The target is acylphosphatase from Gluconobacter, a small enzyme that hydrolyses acyl phosphates. Its binding site is a largely hydrophobic helical face, bordered by charged residues and an adjoining strand. The binder is a nanobody, and both chains are numbered sequentially, not by an antibody scheme. All structures and binding effects described here are predicted by computation, and none is measured experimentally.

Target sequence: MVREIRLEGHFDPERLRAFAMARARLLAIEITEMSVSQTRFTARIEGEDVLLGMFEMACLLGPSGCLVTHVETCA

Starting nanobody: QWQLVESGGGLVQAGGSLRLSCTASGFTSSRLVWGWYRQTAGNEREWVAFIASGGIADYADSVKGRFTISRDNAKNTVYLQMNSLKPEDTAVYYCAALVYGTTLHSWGQGTPVTVSS

Predicted structure:
């Protein structure tokens, strides 16, 4: 299963990137593409459907210092 | 229309236990992921636990072994059993839900938990 997640907000790019990579490892999913800035986060993810869902929820809530304000269209 | 209502917060002594509940109304789905997060007095926000519709659960390192997330599909409710509470667990606890693979999500209003030493 392949999906894309797109979030807008107020992010610490280094912290969010590290968080996303750590969550993907723990959930045994792959991040095939990722872009993180102070205002945007996008990731293309591949794995089991429900585990991709857990990754999406984790990013929606995010680590300390990161706040999601808007969720864009999923591909 | 899709609302989450938390309950079960309160004041408890260190070492004690609380059970939080979060019930969704107005919507159900087989593709839900539920989560709990908390916000401390310093406004630091952190995720606590997630559970997916298949029962797969994940926990933040700070709560592993002490907290258990569970769900009751018939009641459209998720629970957080908090054991061995520490003063550091003091926060407002929020539940959240996401229909995964979509943008459909909701947050609760929060339930305060205070752990005294």
């Amino acid at each position: 299963m392949v999906r894309e997640i797109r979030l807008e907000g107020h992010f610490d790019p280094e912290r969010l990137r590290a968080f996303a990579m750590a969550r993907a490892r723990l959930l045994a999913i792959e991040i095939t593409e990722m872009s993180v800035s102070q205002t945007r986060f996008t990731a293309r993810i591949e794995g089991e459907d429900v585990l991709l869902g857990m990754f999406e929820m984790a990013c929606l809530l995010g680590p300390s210092g990161c706040l999601v304000t808007h969720v864009e269209t999923c591909a | 229309q899709w609302q989450l209502v938390e309950s079960g917060g309160g004041l408890v002594q260190a070492g004690g236990s609380l059970r939080l509940s979060c019930t969704a109304s107005g919507f159900t789905s087989s593709r839900l992921v539920w989560g709990w997060y908390r916000q401390t007095a310093g406004n630091e926000r952190e995720w606590v636990a997630f559970i997916a519709s298949g029962g797969i659960a994940d926990y933040a390192d700070s709560v592993k072994g002490r907290f258990t997330i569970s769900r009751d599909n018939a009641k459209n409710t998720v629970y957080l059993q908090m054991n061995s509470l520490k003063p550091e667990d003091t926060a407002v606890y929020y539940c959240a839900a996401l229909v995964y693979g979509t943008t459909l999500h909701s947050w609760g209003q929060g339930t305060p938990v205070t752990v005294s030493s």

In the starting model, the nanobody's Val33, Tyr37, Phe50 and Leu98 cover the target helix that carries Gly53, Met54, Met57 and Leu61. Binder Arg31 and Asp58 form salt bridges with target Asp49 and Arg23, respectively.

## Mutant 1: F50P and Y100F

The pair F50P and Y100F underperforms the starting design in silico. Binder Phe50 originally rests on target Met57, Ala58 and Leu61, and Tyr100 on target Asp49, Val50 and Gly53. The mutant cannot be placed reliably. Proline removes an aromatic ring and may distort CDR2, but its effect is not separable from the loss of the tyrosine hydroxyl.

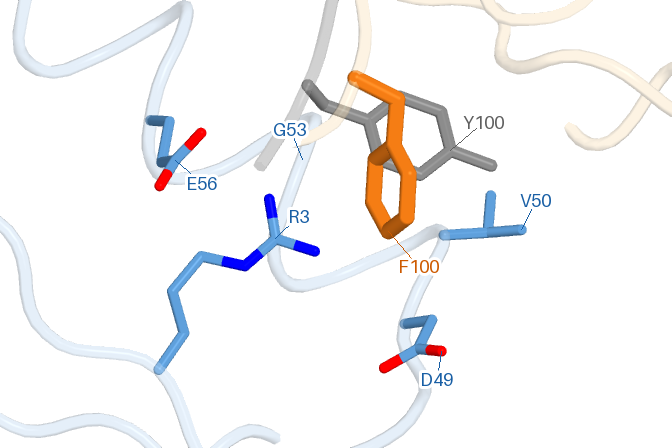
Y100F is shown near target Asp49, Val50 and Gly53, with the old side chain gray, the new one orange and target residues blue. Dashes in these pictures mark polar contacts in a single prediction; the description keeps to bonds found in a majority of the models.

## Mutant 2: Y100R

Y100R alone is predicted to be damaging. Arginine could in principle pair with target Asp49, which the CDR3 tyrosine touches, but no dependable binding geometry emerges in this background. The starting design remains the running best.

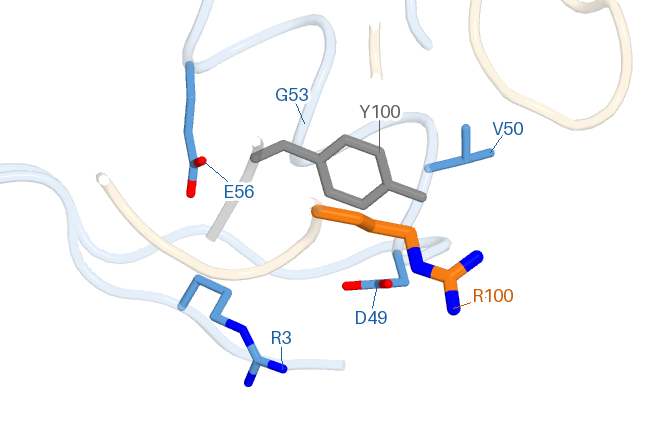
Y100R is shown with target Arg3, Asp49, Val50 and Gly53.

## Mutant 3: T103G

T103G outperforms the starting design in silico and becomes the running best. Thr103 in CDR3 lies against target Val71, which glycine only grazes. The contacts do not explain the gain, although glycine may let the loop adopt a more favorable shape.

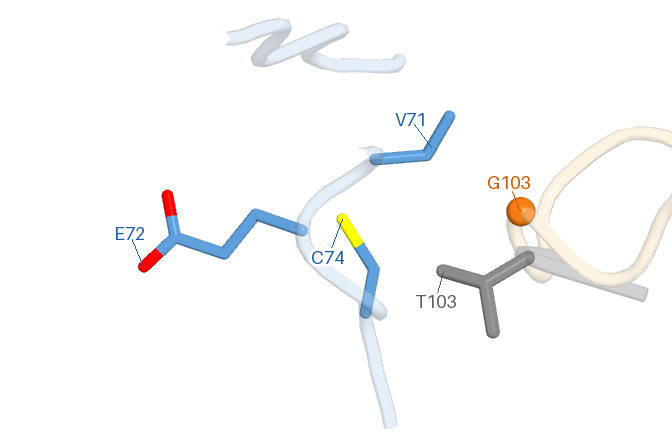
T103G appears beside target Val71, Glu72 and Cys74.

## Mutant 4: Y100H

Y100H underperforms the running best in silico. Histidine forms hydrogen bonds to the target's Asp49 side chain and the backbone of Asp49 and Gly53, and it touches Leu52 instead of Val50. These polar contacts apparently do not make up for the tyrosine's packing.

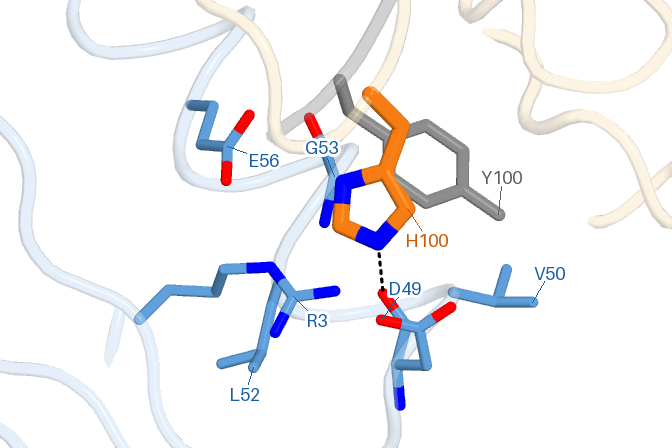
Y100H is shown among target Asp49, Val50, Leu52 and Gly53.

## Mutant 5: G54V

G54V is predicted to be tolerated, with essentially no change. Gly54 in CDR2 has no consistent partner, whereas valine reaches target Val50, and binder Leu98 gains contact with target Leu60. The extra packing brings no evident benefit, and the mutation is not retained here.

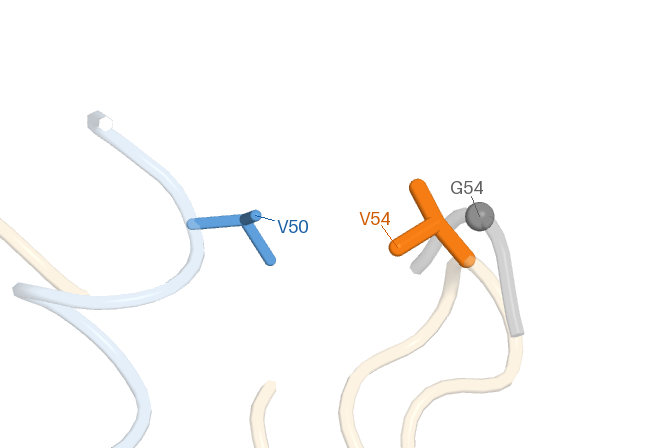
G54V is drawn next to target Val50.

## Mutant 6: V33M and H105L

Together, V33M and H105L are predicted to be severely damaging. In the running best, binder Val33 sits on target Gly53 and Met57, and His105 on target Leu60 and Val71. The mutant has no reliable pose. Methionine may be too long for the space over the helix, though either mutation could be responsible.

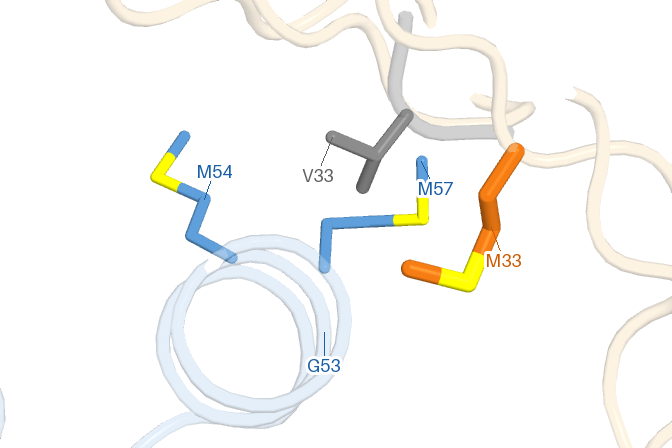
V33M is shown with target Gly53, Met54 and Met57.

## Mutant 7: V33D and G54D

V33D with G54D underperforms by a wide margin in silico. The new contacts are uncertain, but the mutations would put one carboxylate where Val33 meets target Met57 and another, replacing the uninvolved glycine, near target Val50. Placing charge against such nonpolar surface is plausibly costly.

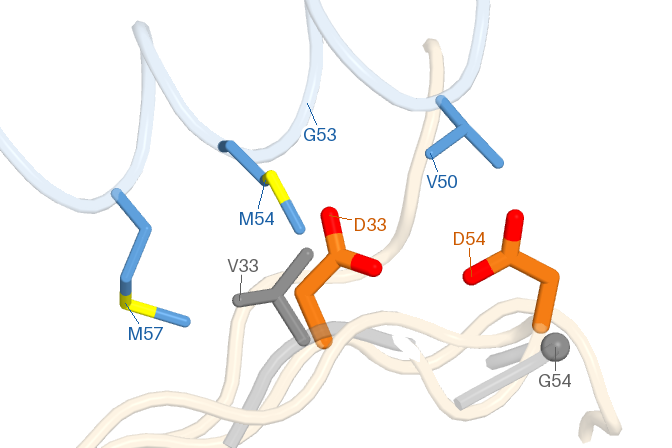
V33D and G54D appear with target Val50, Gly53, Met54 and Met57.

## Mutant 8: R31W and V33W

Combining R31W and V33W is predicted to be highly damaging. Binder Arg31 lies near the like-charged target Arg3 but pairs with Asp49, a salt bridge that tryptophan cannot make. The second tryptophan may crowd target Gly53 and Met57, where valine fits. Without a trustworthy pose, both explanations are tentative.

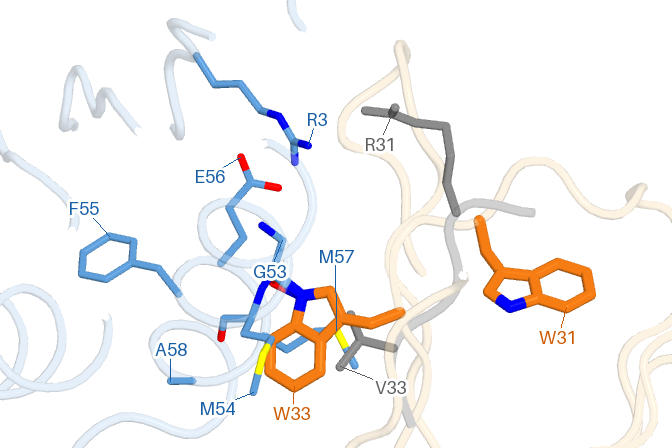
R31W and V33W are shown near target Arg3, Gly53, Met54 and Met57.

## Mutant 9: Y100S and G103Y

The mutant carrying Y100S and G103Y greatly underperforms in silico. Serine is probably too small to cover target Asp49, Val50 and Gly53 as Tyr100 does, while the new tyrosine adds bulk where glycine skims target Val71. The modelled complex is too uncertain to distinguish these effects.

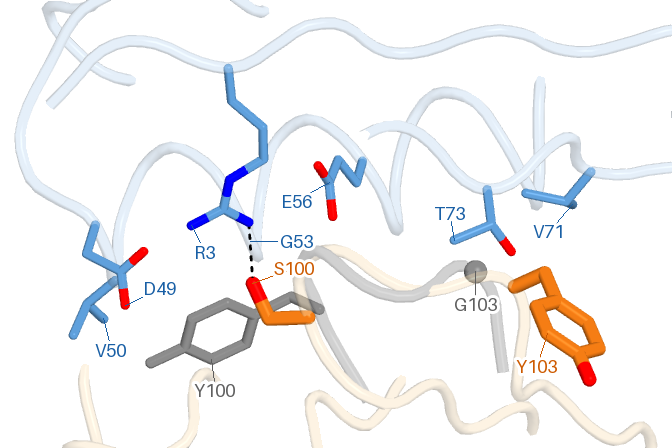
Y100S and G103Y are drawn with target Asp49, Val50, Val71 and Thr73.

## Mutant 10: A97H and Y100H

A97H plus Y100H is predicted to be damaging. Binder residue 97 only brushes target Met57 in either form. His100 hydrogen-bonds to target Arg3 and still touches Asp49 and Gly53, but again gives up Val50. The outcome resembles that of Y100H alone, so A97H offers no apparent rescue.

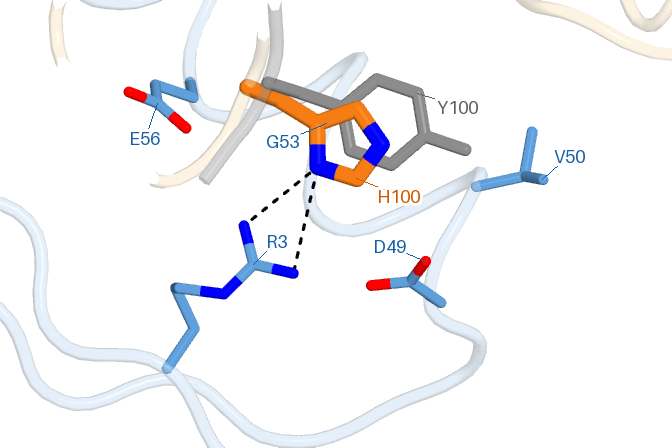
Y100H appears near target Arg3, Asp49, Val50 and Gly53.

## Mutant 11: W34Y and G35M

With W34Y and G35M, the nanobody underperforms sharply in silico. Both original CDR1 residues have only marginal contact with target Met57, and the mutant yields no credible pose, so contacts explain little. Disturbed packing within the nanobody is one possibility.

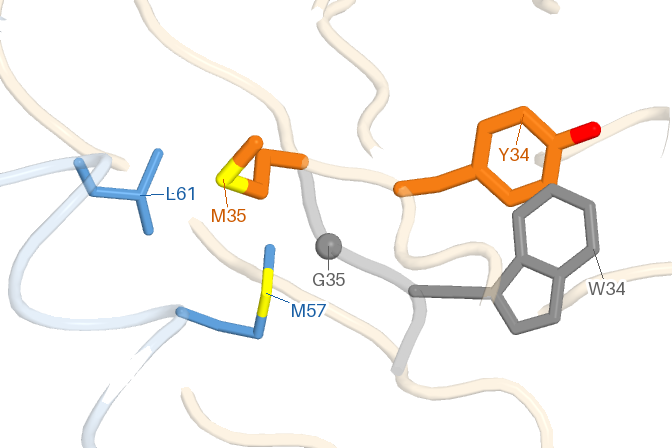
W34Y and G35M are shown with target Met57 and Leu61.

## Mutant 12: D58E and A96Q

D58E and A96Q are jointly predicted to be very damaging. Binder Asp58 pairs with target Arg23, and Ala96 lies just within reach of target Met57. The mutant's placement is unresolved. Glutamate keeps the charge but may misalign the salt bridge, and glutamine may overfill the alanine's space.

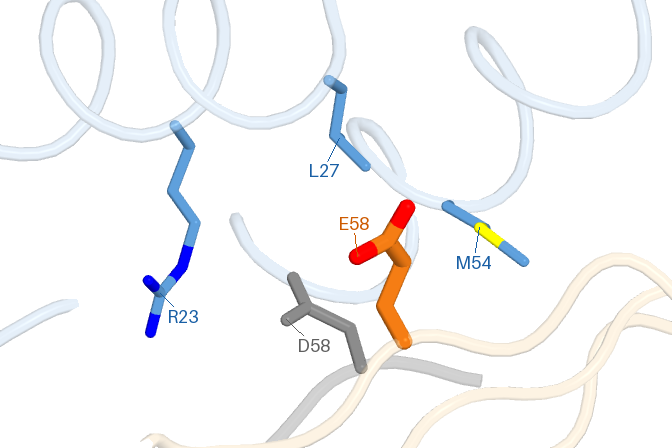
D58E is drawn beside target Arg23, Leu27 and Met54.

## Mutant 13: R31I

On its own, R31I strongly underperforms in silico. Isoleucine removes both the possible repulsion from target Arg3 and the salt bridge to Asp49, and no well-defined complex results. This suggests that, in this background, pairing with Asp49 outweighs the nearby like charge.

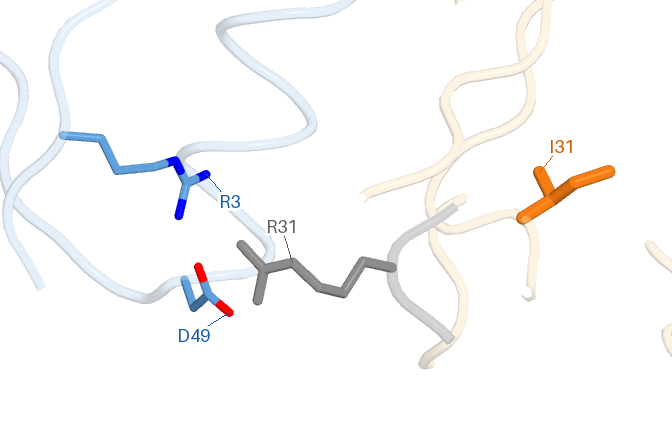
R31I is laid onto the earlier design's pose, near target Arg3 and Asp49.

## Mutant 14: L98H

The prediction for L98H is that it is damaging. Histidine keeps the leucine's contacts with target Glu56 and Met57, adds a hydrogen bond to Glu56 and reaches Leu60. A polar ring may nevertheless suit this largely nonpolar patch less well than leucine does.

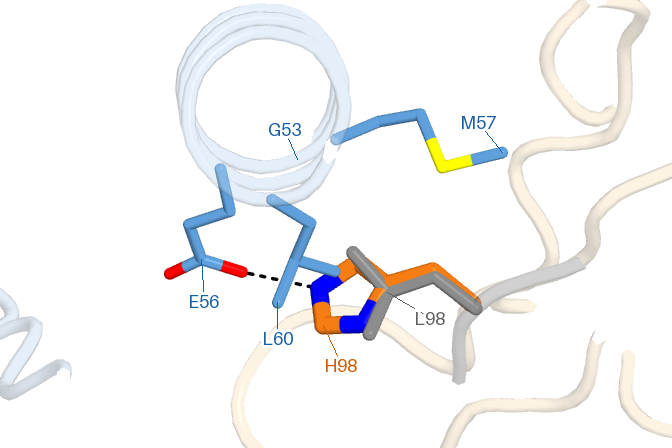
L98H is shown against target Glu56, Met57 and Leu60.

## Mutant 15: V33N and W34M

V33N with W34M outperforms the running best in silico, and both mutations are carried forward alongside T103G. Where valine simply rests on target Gly53, Asn33 hydrogen-bonds to its backbone while retaining contact with Met57. Binder residue 34 remains peripheral. Elsewhere, binder Glu44 gains a salt bridge to target Arg15, Arg45 a hydrogen bond to the target Leu60 backbone, and the Gly101 backbone one to target Thr73. A compact, neutral amide may suit the backbone exposed at a glycine, but neither mutation is tested alone.

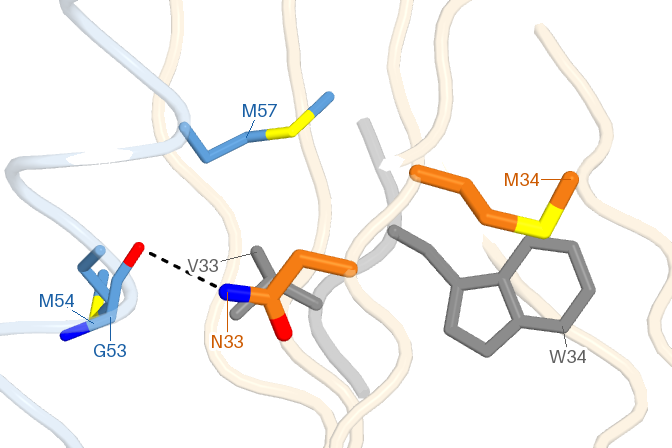
V33N and W34M appear with target Gly53, Met54 and Met57.

## Mutant 16: I56L and H105N

The combination of I56L and H105N is predicted to be severely damaging. Binder residue 56 still touches target Met54, while residue 105 keeps target Val71 and exchanges His70 for Leu60. Binder Arg45 loses its hydrogen bonds to the backbone of target Leu60 and Leu61, and Ala52 parts from target Met54. These losses suggest a wider shift of the interface.

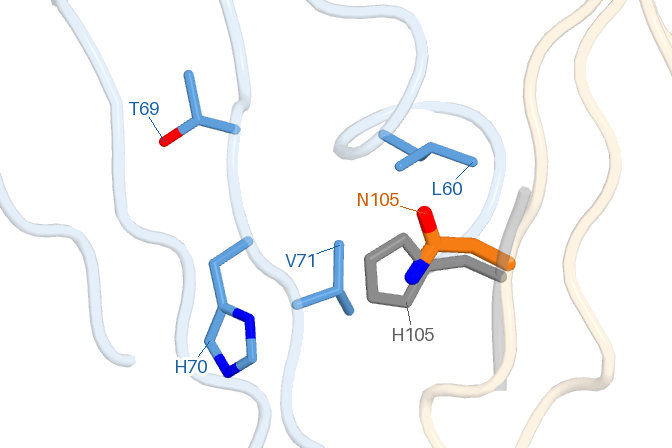
H105N is shown among target Leu60, Thr69, His70 and Val71.

## Mutant 17: G54V and Y100R

G54V together with Y100R is predicted to be advantageous, and this mutant becomes the running best. Val54 supplies a contact with target Val50 that glycine lacks. Arg100 preserves the tyrosine's packing against target Asp49, Val50 and Gly53 and adds a salt bridge to Asp49. Binder Arg31 gives up both its own bridge to Asp49 and its proximity to target Arg3.

Arg100 may therefore satisfy Asp49 with less repulsion. Because G54V alone is neutral and Y100R alone is damaging in earlier backgrounds, the benefit seems to depend on their pairing, the intervening mutations or both.

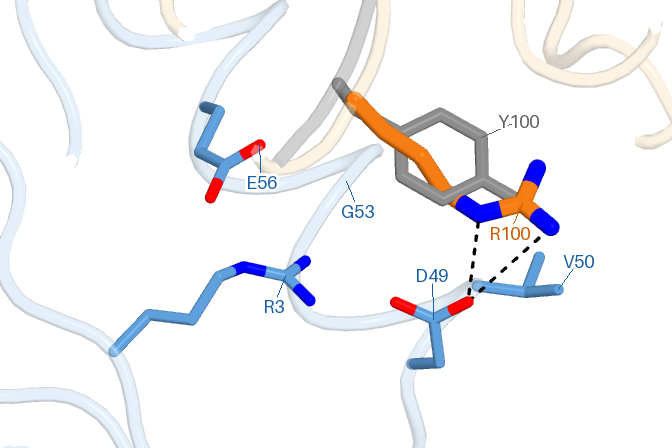
Y100R is drawn with target Arg3, Asp49, Val50 and Gly53.

## Mutant 18: F50Y and A96M

F50Y with A96M underperforms heavily in silico. Tyr50 touches the same target residues as phenylalanine: Met54, Met57, Ala58 and Leu61. Met96 presses on target Met57, Leu60 and Leu61, which alanine scarcely reaches, and binder Leu98 also gains Leu60. However, the backbones of binder Gly101, Thr102 and Gly103 lose their hydrogen bonds to target Thr73. Added bulk over the helix may displace CDR3 from the strand.

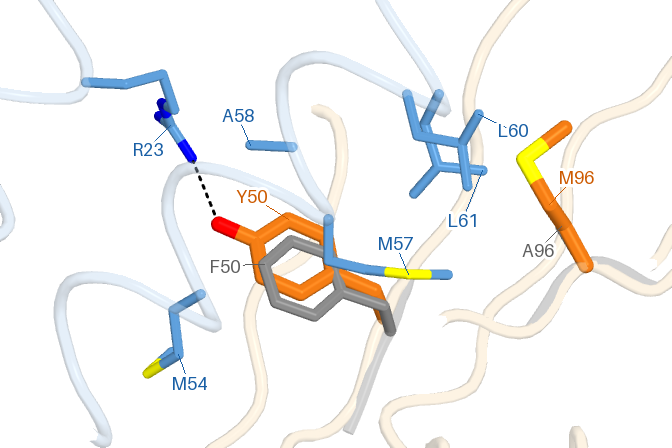
F50Y and A96M are shown near target Met54, Met57, Leu60 and Leu61.

## The resulting design

Mutant 17 is the best overall. It carries V33N, W34M, G54V, Y100R and T103G, far outperforms the starting design in silico and has a confidently predicted interface.

Final nanobody: QWQLVESGGGLVQAGGSLRLSCTASGFTSSRLNMGWYRQTAGNEREWVAFIASVGIADYADSVKGRFTISRDNAKNTVYLQMNSLKPEDTAVYYCAALVRGTGLHSWGQGTPVTVSS

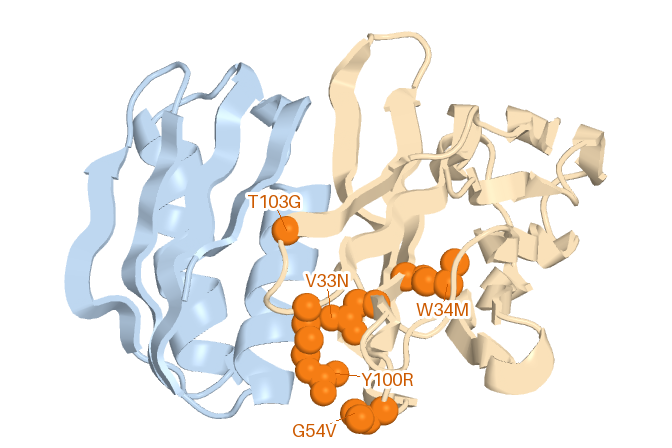
The whole final complex is shown with the target pale blue, the binder pale orange and side chains that differ from the start as orange spheres.

The predictions favor a binder that covers the target's Met54, Met57, Leu60 and Leu61 with nonpolar and aromatic side chains, here Tyr37, Trp47, Phe50, Ile56, Leu98 and Trp107. Complementary charges surround this patch: binder Glu44 meets target Arg15, Asp58 meets target Arg23, and an arginine meets target Asp49, from position 100 in the best design. That design also places a compact, neutral Asn33 over target Gly53, Val54 against target Val50 and His105 against target His70 and Val71. Glycine is favored at binder position 103, where the CDR3 backbone bonds to target Thr73.

The predictions argue against removing the arginine that serves target Asp49 without a replacement, and against histidine at binder position 98 or 100. Evidence from paired mutations, which is less specific, also disfavors bulk or negative charge at binder position 33, larger residues at 35 and 96, and replacement of Phe50 or His105. Extra contacts do not by themselves improve predicted binding, which appears to depend on keeping the helix packing, salt bridges and strand hydrogen bonds together.